User: The target is a DUF5753 domain-containing protein from bacterium HR23, possibly just one domain of it.

Target sequence: MGRDLDGFCRRLVKKGMAGKASPGRIALEFVDYFALSTYPHLMELHQVLREAGVGELRAERLPSGLRGLHFSYGPDGGDPTILYEQEQWTGAQEHSILHEAYEIIQERLALLVPGY

Starting nanobody: QVQLQESGGGVVGPGGSLRLACAFSGRESHYNPNAWFRQTPGEERDFVAAIGASGGRTSYGDFVEGRFTITRDNAKNTVNLQMNFLKPEDTADYYCAALVLGPKGILSLYWGQGTQVTVSS

Backbone model:
Amino acid sequence: MGRDLDGFCRRLVKKGMAGKASPGRIALEFVDYFALSTYPHLMELHQVLREAGVGELRAERLPSGLRGLHFSYGPDGGDPTILYEQEQWTGAQEHSILHEAYEIIQERLALLVPGY
Amino acid sequence: QVQLQESGGGVVGPGGSLRLACAFSGRESHYNPNAWFRQTPGEERDFVAAIGASGGRTSYGDFVEGRFTITRDNAKNTVNLQMNFLKPEDTADYYCAALVLGPKGILSLYWGQGTQVTVSS
Repeated sequence: MGRDLDGFCRRLVKKGMAGKASPGRIALEFVDYFALSTYPHLMELHQVLREAGVGELRAERLPSGLRGLHFSYGPDGGDPTILYEQEQWTGAQEHSILHEAYEIIQERLALLVPGY
Repeated sequence: QVQLQESGGGVVGPGGSLRLACAFSGRESHYNPNAWFRQTPGEERDFVAAIGASGGRTSYGDFVEGRFTITRDNAKNTVNLQMNFLKPEDTADYYCAALVLGPKGILSLYWGQGTQVTVSS
């Protein structure tokens, strides 16, 4: 098992960044932890996030105005899913994916840090 | 199946505020993201706001411009949309939705009946 989202969140907690670091600082830590390019392209995001524990990451036609969506764990567990709007240019797709990954990270940090 | 019922719509003057509520129930309703959409006659439903199942993270349509806030109370099984600084352009039917990923990974939306918001000039 390589690096995954749970390990990343534990690293943020160990570094005292949960609830204290800006989104930009968390993004830099994310890039470092997963060894991403500074400006990761779509295929790199697919590979890294699936290896990190995102069970499904796909383009789809979403309701008007919605650019991205994620589904997190239920009570029995299960890997998260990220959907992103297929009718946007590639850079916007990458941004949507990163936004949803950030949201999953925040949800997991809330479970690890009381009062988060 | 997830069941949804909206309330709180009404008539308000420009610059006014309204708070919409959506009661949700059904098996596994705590694991689905919720959203608000709005619709004017003859148009598609437009995304207003979404909130994750845990209630922690939100997203908003561009036209919201910081005026609306979505919140979720899982103890009360409600999702609320606080709407401030309302404009005539916000006049629409507002629909609560649950976003459900089915067994084959197919995204489905379950809708409430809608609640009318009218901002009179």

What is the site like?

Advisor: It spans strands bearing the target's Leu69, Phe71 and Leu83, loops around Pro63 and Tyr73, and a glutamate-rich helix. Numbering is sequential along each chain, not an antibody scheme. All structures and effects described here are computed, not measured.

User: Each design alters the template, meaning the best so far. What happens with Y31F in CDR1 plus L99T and L101P in CDR3?

Advisor: Predicted affinity decreases sharply, with no reliable pose. In the template, these positions pack against the target's Gly74 and Pro75, Leu69, and Phe71 and Thr81, respectively. Threonine offers less nonpolar surface and proline constrains the loop, so either could contribute.

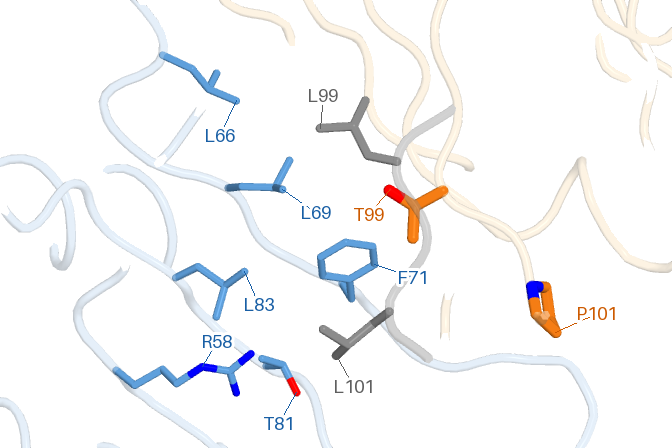
L101P and L99T (old side chains gray, new orange) are overlaid on the template's pose near target Leu69 and Phe71 (blue). Throughout, dashed lines are the polar contacts of just the one model drawn; the discussion ignores those that don't recur across predictions.

User: And E28D in CDR1 with L109T in CDR3?

Advisor: Predicted affinity is essentially unchanged, and the template stays. Asp28 rests more closely on the target's Pro75, while the smaller Thr109 only grazes target Pro63, and the binder's Asp46 loses its hydrogen bond to target Ser64. Gains and losses may cancel.

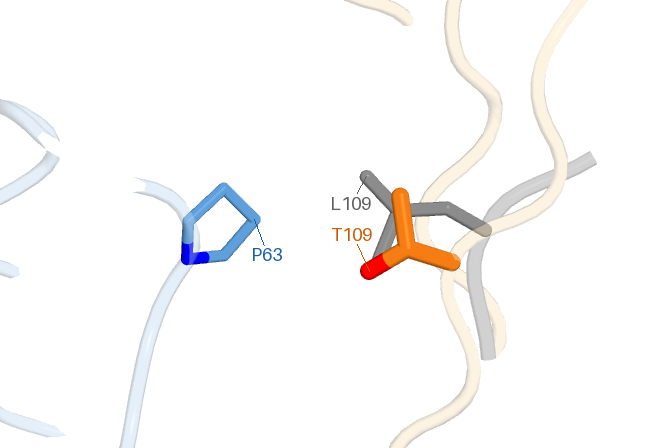
L109T is shown beside target Pro63.

User: What about L99Y, G105T and I106L, all in CDR3?

Advisor: Predicted affinity decreases, and the placement is uncertain. The template's Gly105 makes a backbone hydrogen bond to target Arg58, which its Ile106 just brushes. Branched threonine might strain that backbone.

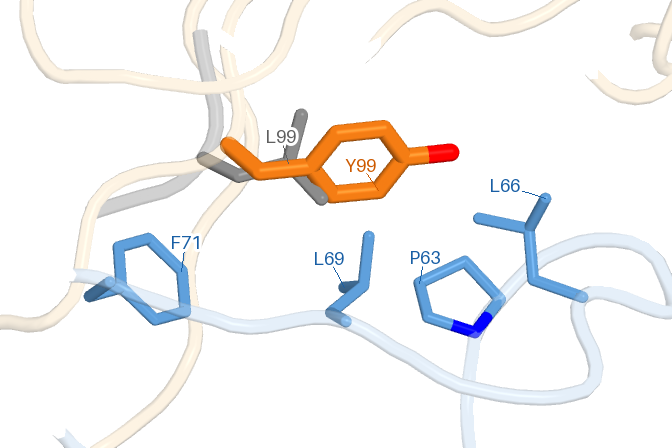
L99Y is shown with target Pro63, Leu66, Leu69 and Phe71.

User: L99Y with I106Y?

Advisor: Again predicted affinity decreases, without a dependable pose. Both designs put tyrosine where leucine packed against target Leu69. Its hydroxyl may suit that nonpolar patch poorly, but neither design isolates it.

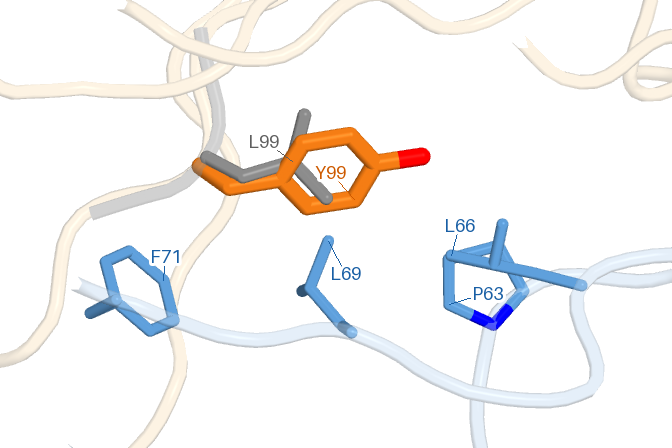
L99Y appears among target Pro63, Leu66, Leu69 and Phe71.

User: How do Y31F, L99D and G105L fare?

Advisor: There is a large decrease in predicted affinity, and no trustworthy pose. Asp99 would bring a charge against the target's Leu69, which is usually costly, though the other changes may share the blame.

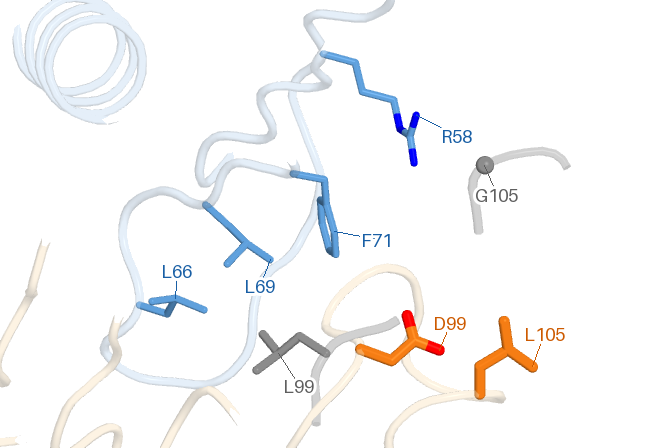
L99D and G105L are overlaid on the template's pose near target Arg58 and Leu69.

User: What of Y31E, L101I and L107I?

Advisor: Predicted affinity decreases steeply, leaving the pose unresolved. The template's Leu107, in CDR3, nestles against target Leu69, Phe71 and Leu83. Isoleucine branches nearer the backbone and may fit differently, while Glu31 replaces a packing ring with a charge.

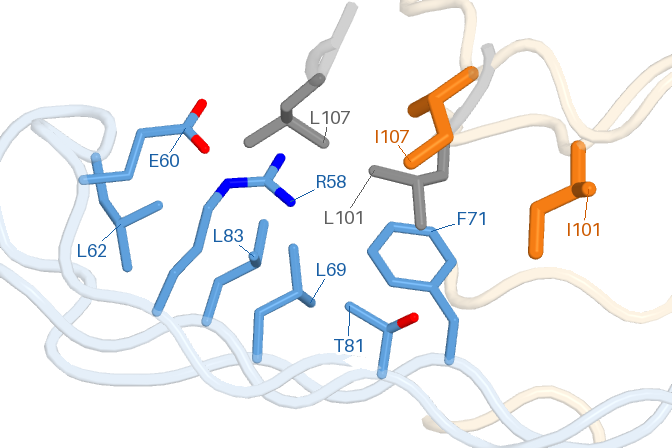
L107I and L101I are overlaid on the template's pose near target Phe71 and Leu83.

User: And S54N in CDR2 with L99V and L107F?

Advisor: Predicted affinity decreases greatly, and no convincing pose emerges. Ser54 hardly reached target Glu107, so the two leucines are likelier causes: valine may fall short of target Leu69, and phenylalanine may crowd target Phe71.

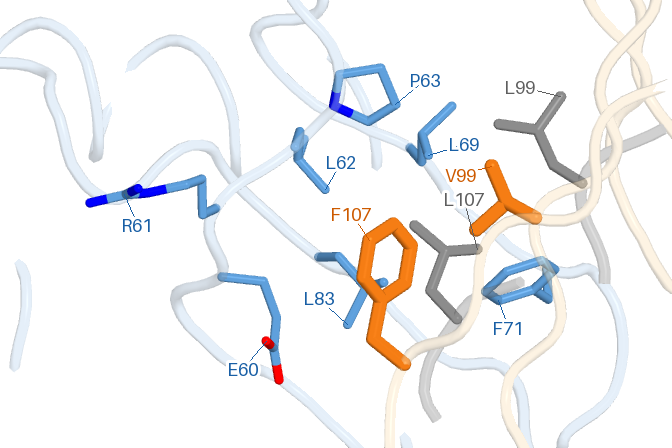
L107F and L99V are shown with target Leu69, Phe71 and Leu83.

User: What do P33I in CDR1, R57K in CDR2 and L99V do?

Advisor: They bring a large decrease in predicted affinity, with the placement in doubt. The template's Pro33 lies against target Leu69 and Phe71, and its Arg57 forms a salt bridge with target Glu103. Lysine keeps the charge but lacks arginine's forked tip; its share of the loss is unknown.

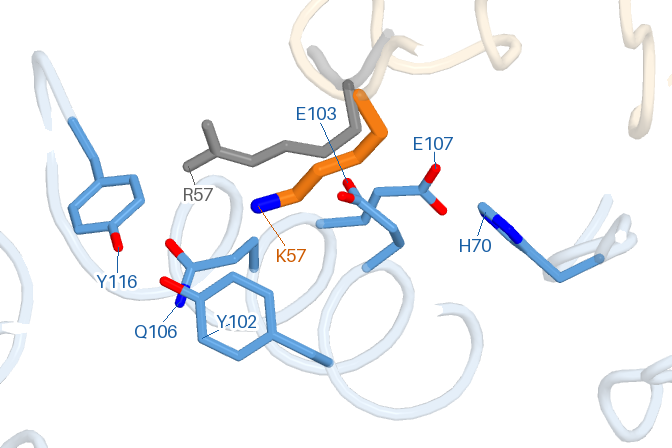
R57K is overlaid on the template's pose near target Glu103 and Gln106.

User: How about G52R in CDR2 with L109I?

Advisor: Predicted affinity increases greatly, and this becomes the template. Gly52 only skimmed target Glu107, whereas Arg52 packs against target His70 and forms a salt bridge with Glu100. Ile109 keeps the contact with target Pro63. The binder's Asn32 and Leu101 backbone gain hydrogen bonds to target Tyr73, though its Pro33 leaves Leu69. Arginine reaching the acidic helix plausibly helps, but it is not tested alone.

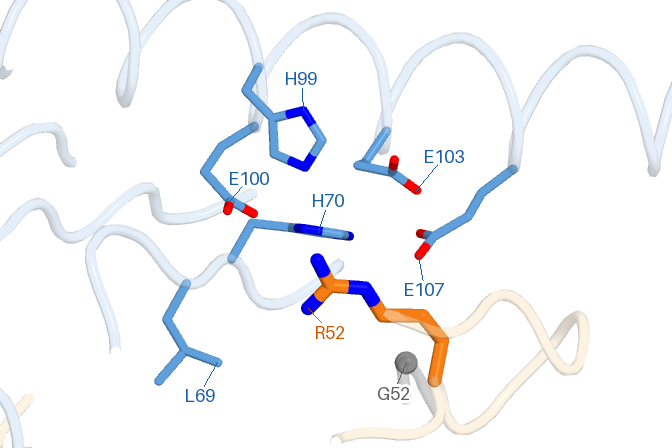
G52R is shown with target His70 and Glu100.

User: What follows from L101T and G105L?

Advisor: Predicted affinity decreases sharply. Thr101 still touches target Phe71 and hydrogen-bonds to Tyr73, but loses leucine's packing on Tyr73, Gly74 and Thr81. The binder's Asn32 also loses its hydrogen bond. Leu105 keeps the backbone bond to target Arg58 and adds contact with Glu56, apparently too little to compensate.

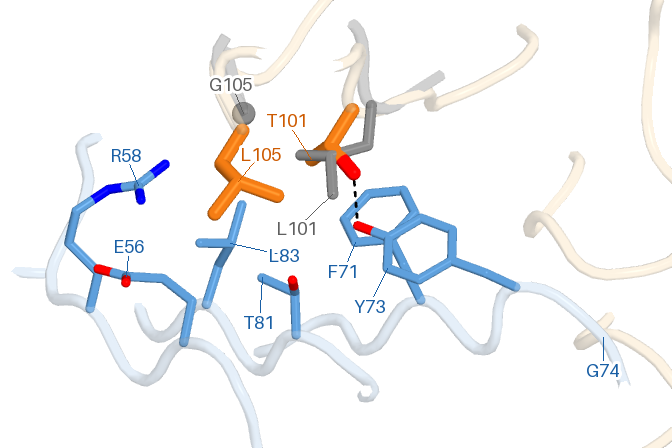
L101T and G105L appear with target Glu56, Arg58, Phe71 and Tyr73.

User: S54D, L99A and L101Y?

Advisor: A large decrease in predicted affinity follows, with no reliable pose. Asp54 would sit near the target's like-charged Glu107, Ala99 would cover less of Leu69, and Tyr101 needs more room by Phe71. Any of these could matter.

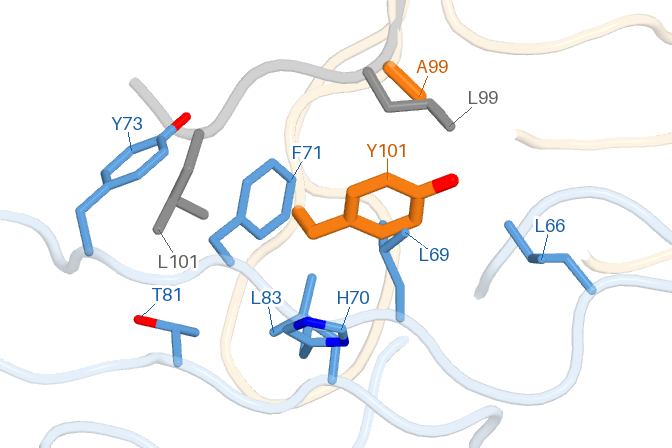
L101Y and L99A are overlaid on the template's pose near target Leu69 and Phe71.

User: And N32W in CDR1 with L101F and G105L?

Advisor: Predicted affinity decreases. Phe101 spreads toward the target's Arg58 and Leu83, but both hydrogen bonds to Tyr73 vanish, and Trp32 finds no lasting partner. The binder's Arg52 switches from target Glu100 to Glu107, and its Leu107 leaves Leu69. The bulkier residues may shift the fit.

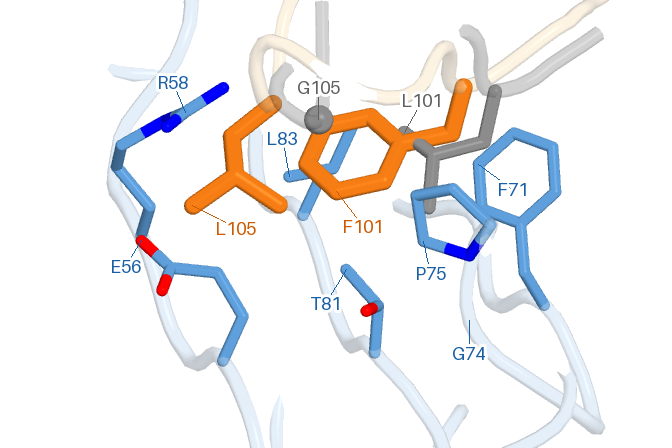
L101F and G105L are shown with target Arg58, Phe71 and Leu83.

User: What about S29P in CDR1, S54I and L99F?

Advisor: Predicted affinity increases, so all three join the template. Leu99 packed only against target Leu69, while Phe99 also reaches Pro63, Leu66 and Phe71. Unlike the smaller or more polar replacements, it offers a broad, wholly nonpolar ring. Ile54 adds packing on target Ser72, Tyr73 and Glu107, and Pro29 makes no stable contact. The added packing seems to outweigh losing the hydrogen bonds to Tyr73 and the salt bridge from binder Asp62 to target Arg67.

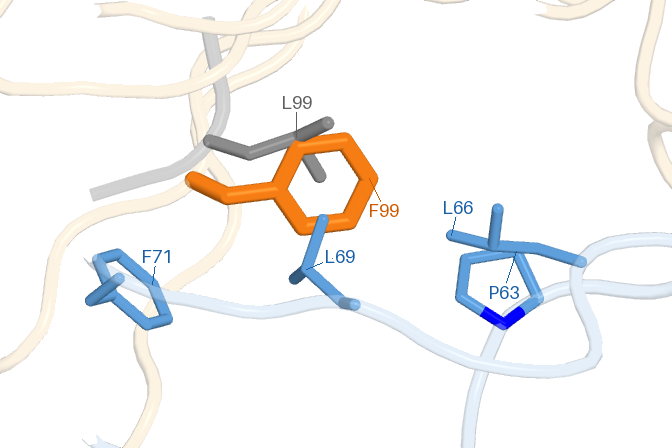
L99F is shown with target Pro63, Leu66, Leu69 and Phe71.

User: How do L101F, G105I and I106V compare?

Advisor: Here predicted affinity decreases. Phe101 adds contacts with target Arg58 and Leu83, Ile105 adds Glu56, and Val106 remains peripheral, while the binder's Leu107 slips off target Glu60. The contacts do not clearly explain the loss.

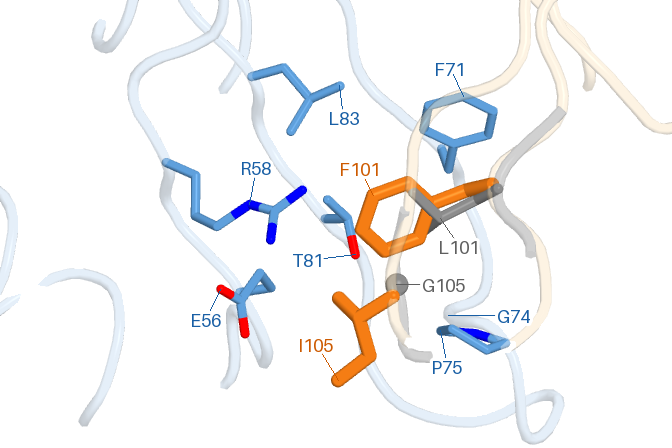
L101F and G105I appear with target Glu56, Arg58, Phe71 and Leu83.

User: And R52Y with G102V and P103M in CDR3?

Advisor: The result is an increase in predicted affinity, making this the template. Tyr52 gives up the salt bridge to target Glu100 but packs against Leu69 as well as His70, and the binder's Ile54 reaches target Leu111. Position 52 therefore seems not to need a charge. Val102 and Met103 only graze target Pro75, like their predecessors, though they could alter the loop's shape.

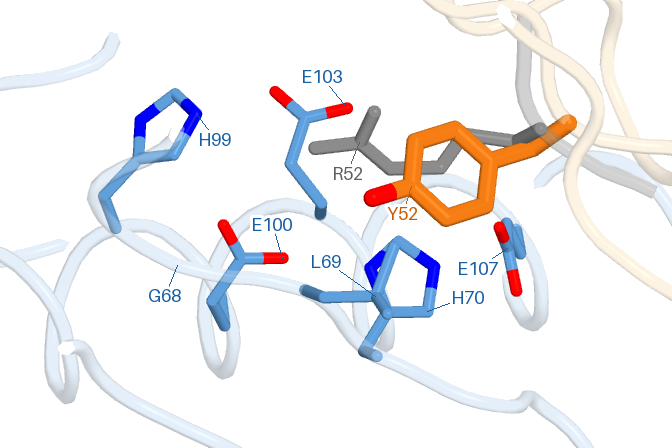
R52Y is shown with target Leu69, His70 and Glu100.

User: What happens with Y31F, P33E and, in CDR3, V100I?

Advisor: Predicted affinity decreases. Glu33 loses proline's contact with target Phe71 and sets a charge against Leu69, a plausible cause. Phe31 loses a faint touch on target Tyr73, and Ile100 stays marginal. The binder's Tyr52 gains a hydrogen bond to target Glu100, but its Ile54 leaves Leu111.

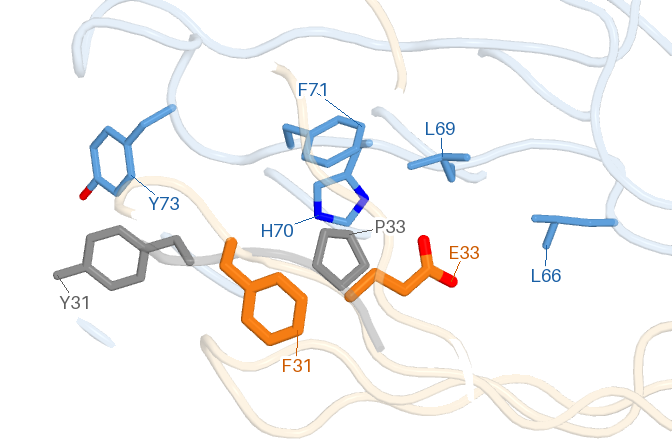
P33E and Y31F are shown with target Leu69, Phe71 and Tyr73.

User: Which design is best overall?

Advisor: The one carrying S29P, G52Y, S54I, L99F, G102V, P103M and L109I. Its interface is confidently modelled, with a large increase in predicted affinity over the start.

Final sequence: QVQLQESGGGVVGPGGSLRLACAFSGREPHYNPNAWFRQTPGEERDFVAAIYAIGGRTSYGDFVEGRFTITRDNAKNTVNLQMNFLKPEDTADYYCAAFVLVMKGILSIYWGQGTQVTVSS

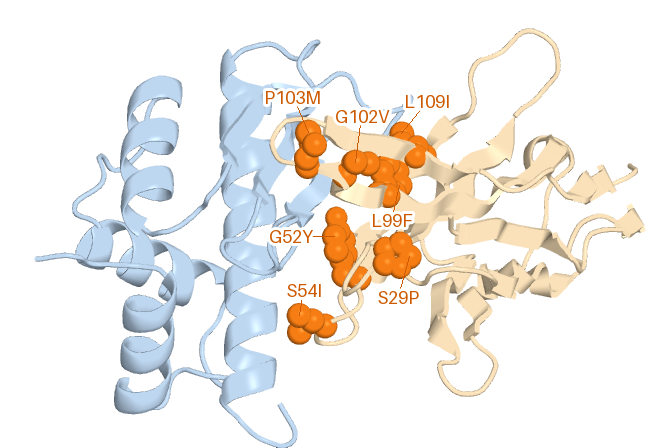
The final complex shows the target in pale blue, the binder in pale orange and changed side chains as orange spheres.

User: What does this target want from a binder?

Advisor: The predictions favor nonpolar cover for the target's Pro63, Leu66, Leu69, Phe71 and Leu83, supplied by the binder's Phe99, Leu101, Leu107, Pro33 and Ile109. In CDR2, they favor a large residue at 52 against target His70, a hydrophobic one at 54, and Arg57 paired with target Glu103. The binder's framework Asp46 and Phe47 hydrogen-bond to target Ser64, and its Gly105 backbone to Glu56 and Arg58.

They disfavor designs with small or polar residues at binder position 99, a charge at 33, or replacements for Leu101, Gly105 or Leu107. Because changes always come in groups, these single-position preferences remain inferences.